The target is septation protein SpoVG from an unclassified Candidatus Omnitrophota bacterium; the sequence used may be one domain of it. The site combines an N-terminal strand with one face of a C-terminal helix, and the binder is a 123-residue nanobody (VHH).

Target sequence: MIEVVRLFKCEGEGNIKAYADVQVAGEVIIKGLRVIAGESGLFVGMPANKSKKDGKYYDIVIFQGDSKKILEDAVLTAYKAE

Starting binder: QVQLQESGGGLVQAGSSLRLACAATGSIGTINYMGWYRQAPGKQRGMVAIIGAYGSTYYADSVKGRFTISRDNAKNTVYLQMNSLKPEDTATYYCHATTLTVRGGRVKYYNYWGQGTQVTVSS

Numbering runs sequentially along each chain, with no antibody scheme applied. Nothing here has been measured, so every structure and binding outcome is a prediction. At the start, CDR1 and CDR2 lie against the target helix, while CDR3 reaches both the helix end and the strand. A script picks the swaps and applies them to the reference, meaning the best design so far. Swapped residues always belong to the binder.

The first design is Y33→P/Y109→W. In CDR1, Y33 touches target M1 and I70 and hydrogen-bonds to the I70 backbone. In CDR3, Y109 rests on target E3 and V4 and bonds to the V4 backbone. The predicted interaction suffers badly, and the binder cannot be placed with confidence. Both tyrosine hydroxyls disappear and proline may distort the backbone, but neither swap can be blamed alone.

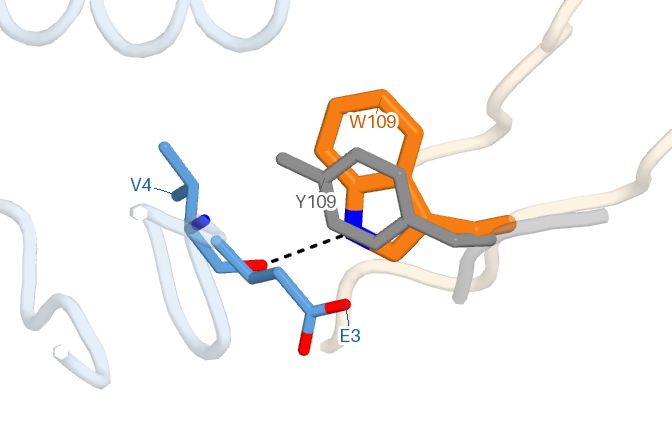
Y109→W beside target E3 and V4, with the old side chain gray, the new one orange and target residues blue. Dashes in these pictures mark polar contacts in a single prediction; the discussion ignores those that don't recur across predictions.

S56→R replaces a CDR2 serine that sits against target K69, I70 and D73, bonding to D73 through both backbone and side chain. This swap greatly weakens modelled binding, and no reliable complex emerges. Arginine could in principle pair with D73, but it is probably too long for this spot and may be repelled by K69.

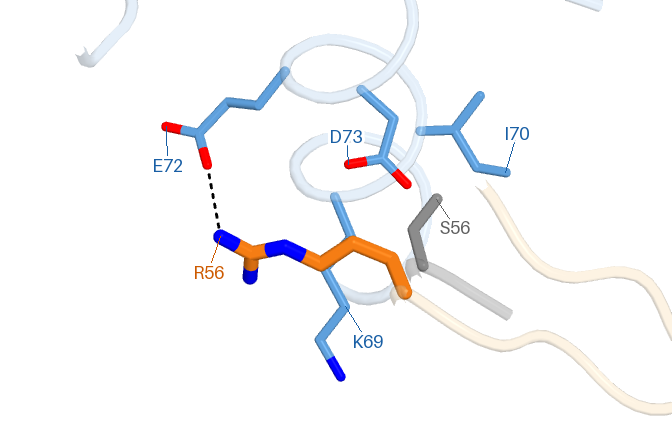
S56→R with target K69, I70, E72 and D73.

G52→N/Y109→F changes a CDR2 glycine that grazes target D73, together with the tyrosine on target E3 and V4. The computed verdict is a large loss, with no trustworthy placement. Phenylalanine lacks the hydroxyl that bonds to V4, and asparagine may crowd CDR2; either or both could be responsible.

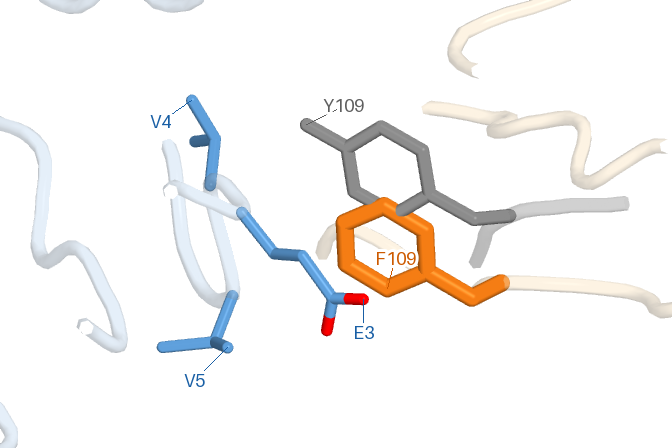
Y109→F with target E3, V4 and V5.

S56→Y puts an aromatic ring in place of the serine bonded to target D73. Per the model, this probably lowers affinity. Y56 keeps only the contact with target K69, while binder Y33 loses target I70 and binder G55 loses its bond to D73. The ring seems to lever neighbouring residues off the helix.

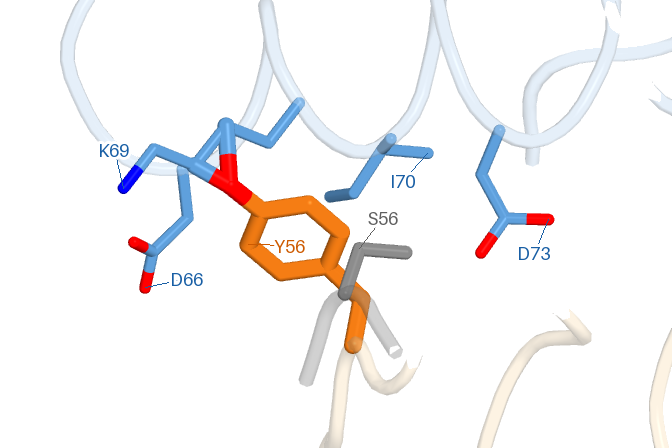
S56→Y with target D66, K69, I70 and D73.

V102→S alters a CDR3 valine lying on target A78 and E82, at the helix end. It is expected to lower affinity. Serine still touches E82 and adds a hydrogen bond to it, but leaves A78. A polar bond that competes with water probably does not repay the lost nonpolar packing.

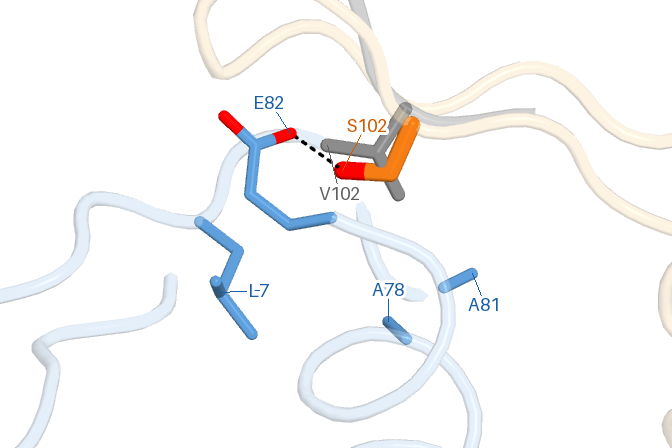
V102→S with target L7, A78, A81 and E82.

S56→R/T57→L changes the serine on target K69, I70 and D73 along with its neighbour, which only brushes target D66. The modelled interaction suffers severely, leaving no dependable structure to inspect. S56→R does much the same alone, so it could account for the result, and leucine offers no rescue.

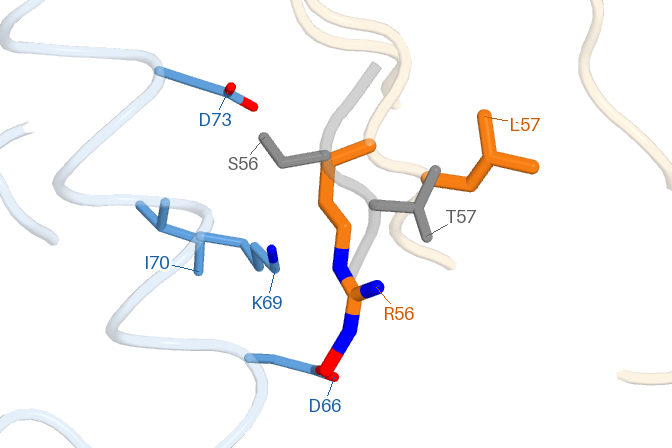
S56→R/T57→L with target D66, K69, I70 and D73.

R106→K exchanges positive residues at a CDR3 position that hardly reaches target V5. The swap leaves predicted binding about as it is. Lysine is equally peripheral, which likely explains the indifference, and the reference keeps R106.

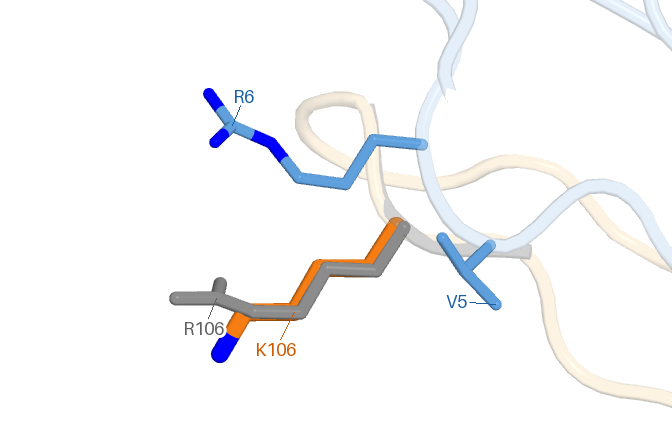
R106→K with target V5 and R6.

G55→S adds a small side chain to a CDR2 glycine whose backbone bonds to target D73. The computed verdict is neutral. Serine retains that bond, suggesting that the backbone does the work here, and the swap is not carried forward.

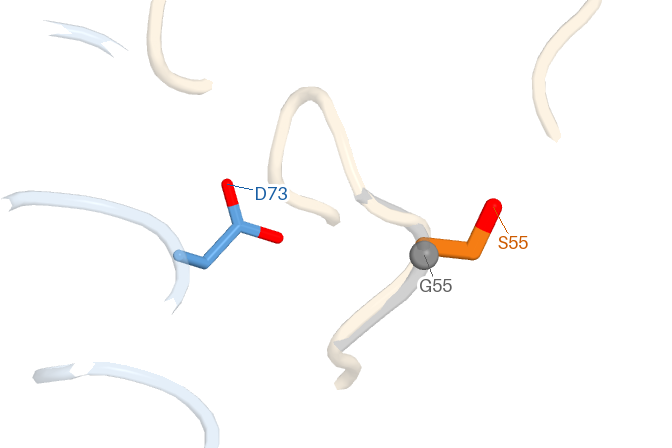
G55→S with target D73.

V107→M replaces a CDR3 valine that lies across target V4, V5 and R6 and pairs backbone to backbone with V5. According to the model, affinity probably falls. The resulting placement is too uncertain to give contacts. Branched valine favors strand geometry and may fit this pairing better than long, flexible methionine.

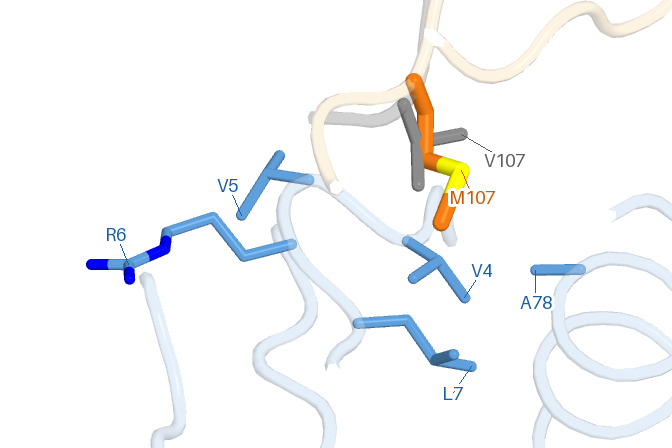
V107→M with target V4, V5, R6, L7 and A78.

N32→Q lengthens a CDR1 amide that touches target T77. It is expected to raise affinity. Q32 reaches target A74 as well as T77, although binder Y33 gives up its packing and bond with target I70. The extra methylene plausibly helps cover the helix face. This design becomes the reference.

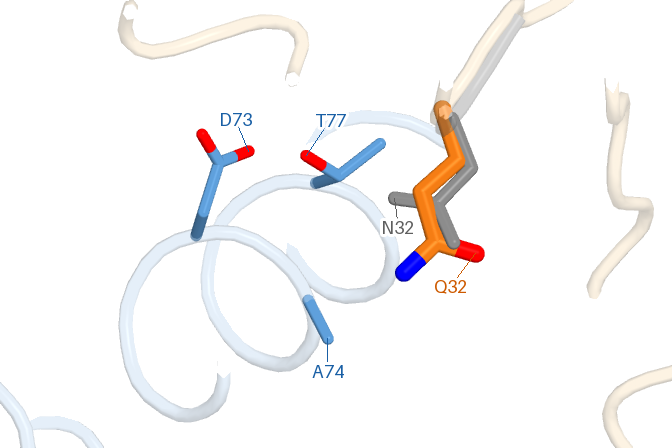
N32→Q with target D73, A74 and T77.

S56→A removes the hydroxyl that bonds to target D73. The predicted interaction is essentially unaffected. Alanine keeps the backbone bond and the packing against target K69, I70 and D73. Set beside arginine and tyrosine, this suggests that small size matters more than the hydroxyl. The reference retains serine.

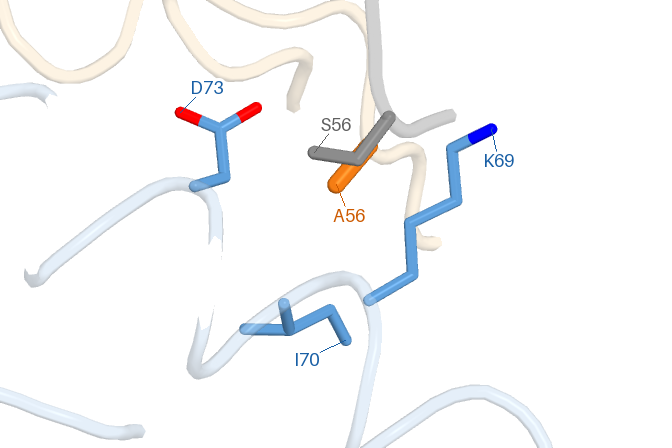
S56→A with target K69, I70 and D73.

G105→A adds a methyl group where the CDR3 backbone bonds to that of target L7. The swap weakens modelled binding. That bond survives, A105 meets target F8, and binder Y33 gains a bond to the target I2 backbone, but binder V102 comes away from target A78 and E82. The loop may shift to accommodate the methyl, sacrificing more useful packing than it gains.

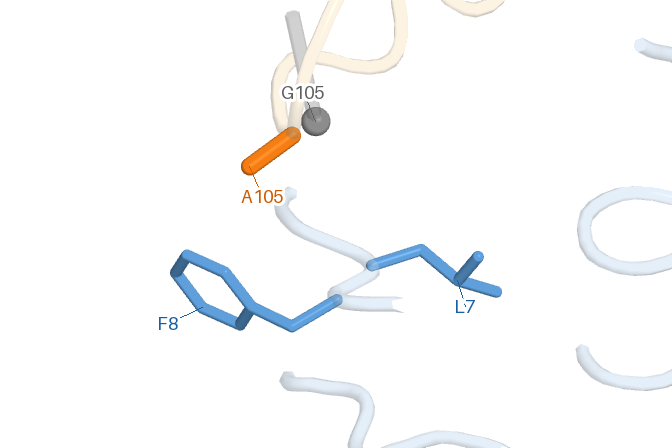
G105→A with target L7 and F8.

G104→S changes the adjacent glycine, which only skims target F8. The predicted verdict is neutral. Serine makes no closer contact, so it probably has little to contribute, and G104 stays.

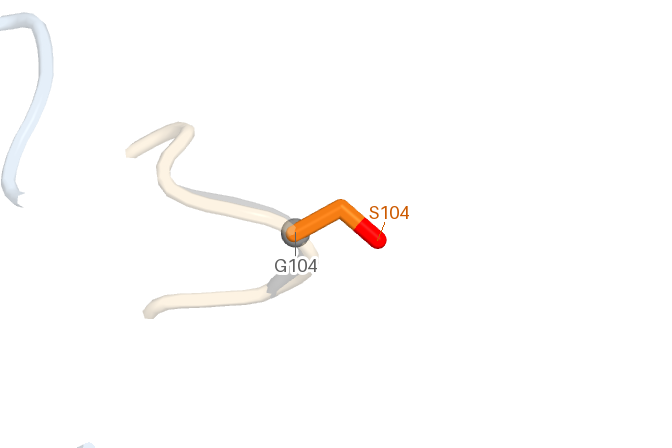
G104→S, with no target residue near enough to draw.

Y58→R replaces a CDR2 tyrosine in marginal contact with target I70. Per the model, it probably boosts affinity. R58 lies against I70 and hydrogen-bonds to target S67. Arginine seems suited to this end of the helix, offering a nonpolar stem and a polar tip, and nearby target D66 may favor its charge. The reference now carries Q32 and R58.

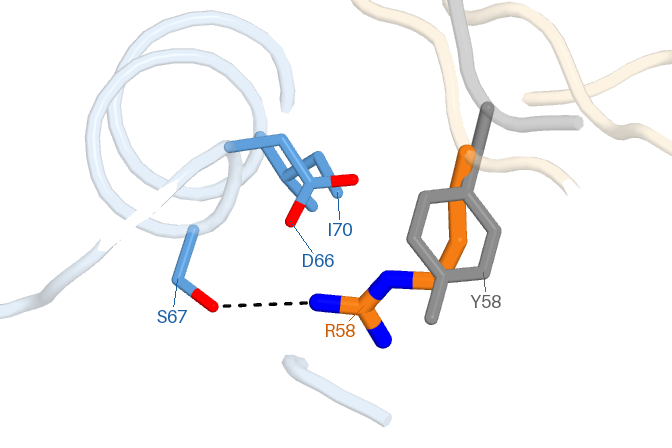
Y58→R with target D66, S67 and I70.

G52→Y places a large ring on the glycine that grazes target D73. It is expected to reduce affinity. Y52 contacts target I70 and D73, and binder A53 gains target T77. However, binder Q32 loses target A74 and T77, and binder S56 loses target K69. Bulk here appears to change how the loops sit on the helix.

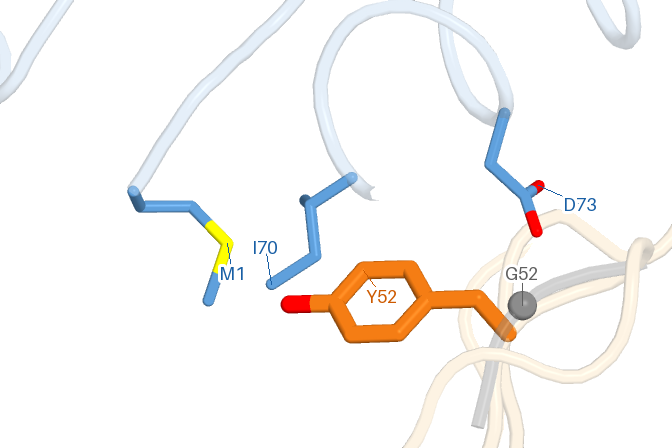
G52→Y with target M1, I70 and D73.

Q32→N returns the glutamine on target A74 and T77 to the starting residue. The computed interaction is little changed. N32 touches only T77, while binder Y33 recovers its bond to the target I70 backbone and meets target D73. The two arrangements may roughly balance, though the contacts do not explain why glutamine's earlier advantage fades with R58 present. Q32 stays in the reference.

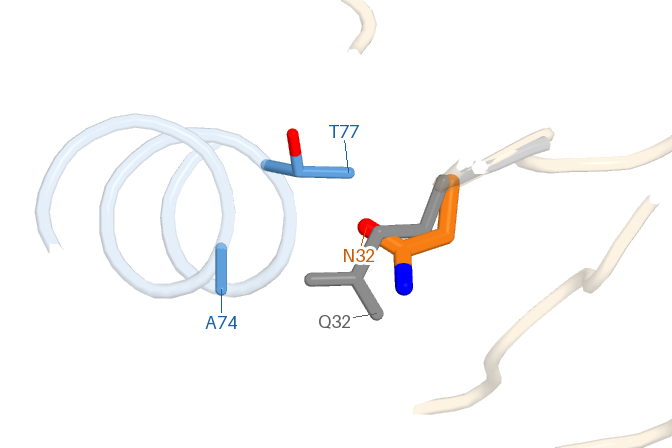
Q32→N with target A74 and T77.

A53→Y/L100→V changes a CDR2 alanine whose backbone bonds to target D73 and a CDR3 leucine resting on target A78. The pair strengthens predicted binding. Y53 keeps the bond and extends over target T77 and K80, whereas V100 leaves A78 and only brushes target T77 and A81. A ring lying along threonine and the lysine stem is a plausible source of the gain, but neither swap is tested alone. Both enter the reference.

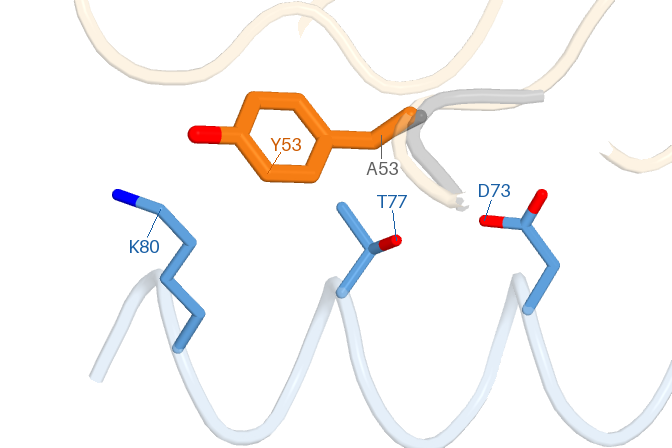
A53→Y with target D73, T77 and K80.

Y109→R replaces the tyrosine that touches target E3 and bonds to the target V4 backbone. It is expected to leave affinity roughly intact. Arginine preserves both contacts and adds a salt bridge to E3, while binder Q32 loses target A74. The bridge may be too exposed to add much, or may be offset by that loss. Y109 is retained.

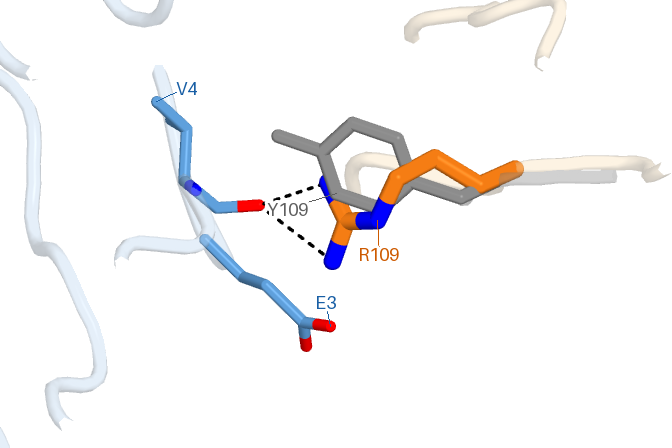
Y109→R with target E3 and V4.

The best design overall is N32→Q/A53→Y/Y58→R/L100→V. It is predicted to bind far better than the start, and its interface is modelled with confidence.

Final binder: QVQLQESGGGLVQAGSSLRLACAATGSIGTIQYMGWYRQAPGKQRGMVAIIGYYGSTRYADSVKGRFTISRDNAKNTVYLQMNSLKPEDTATYYCHATTVTVRGGRVKYYNYWGQGTQVTVSS

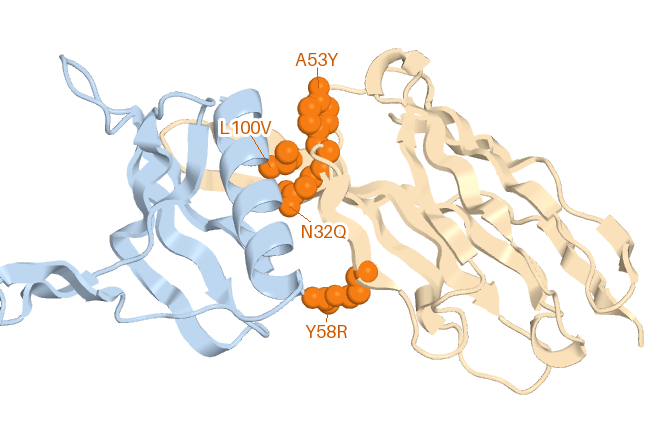
The whole final complex, with the target pale blue, the binder pale orange and side chains that differ from the start as orange spheres.

The predictions favor a binder that holds the helix and strand together. On the helix, target D73 collects backbone hydrogen bonds from binder positions 53 to 56. That arrangement does best with glycine at 52 and serine or alanine at 56, and it tolerates serine at 55. Larger side chains suit the surroundings: binder Y53 on target T77 and K80, Y54 on target D73, L76 and T77, and R58 on target I70. Y53 is supported only in combination with V100. Either amide serves at 32 once R58 is present.

Along the strand, the predictions favor glycine at binder 105 and valine at 107, paired with the backbones of target L7 and V5. Position 109 accepts tyrosine or arginine, both able to donate a hydrogen bond to the target V4 backbone, and nonpolar valine at 102 covers the helix end. The changes to avoid are bulk at 52 or 56, a longer side chain at 107, even a methyl at 105, and a small polar residue at 102. The paired swaps that put phenylalanine or tryptophan at 109 are also disfavored.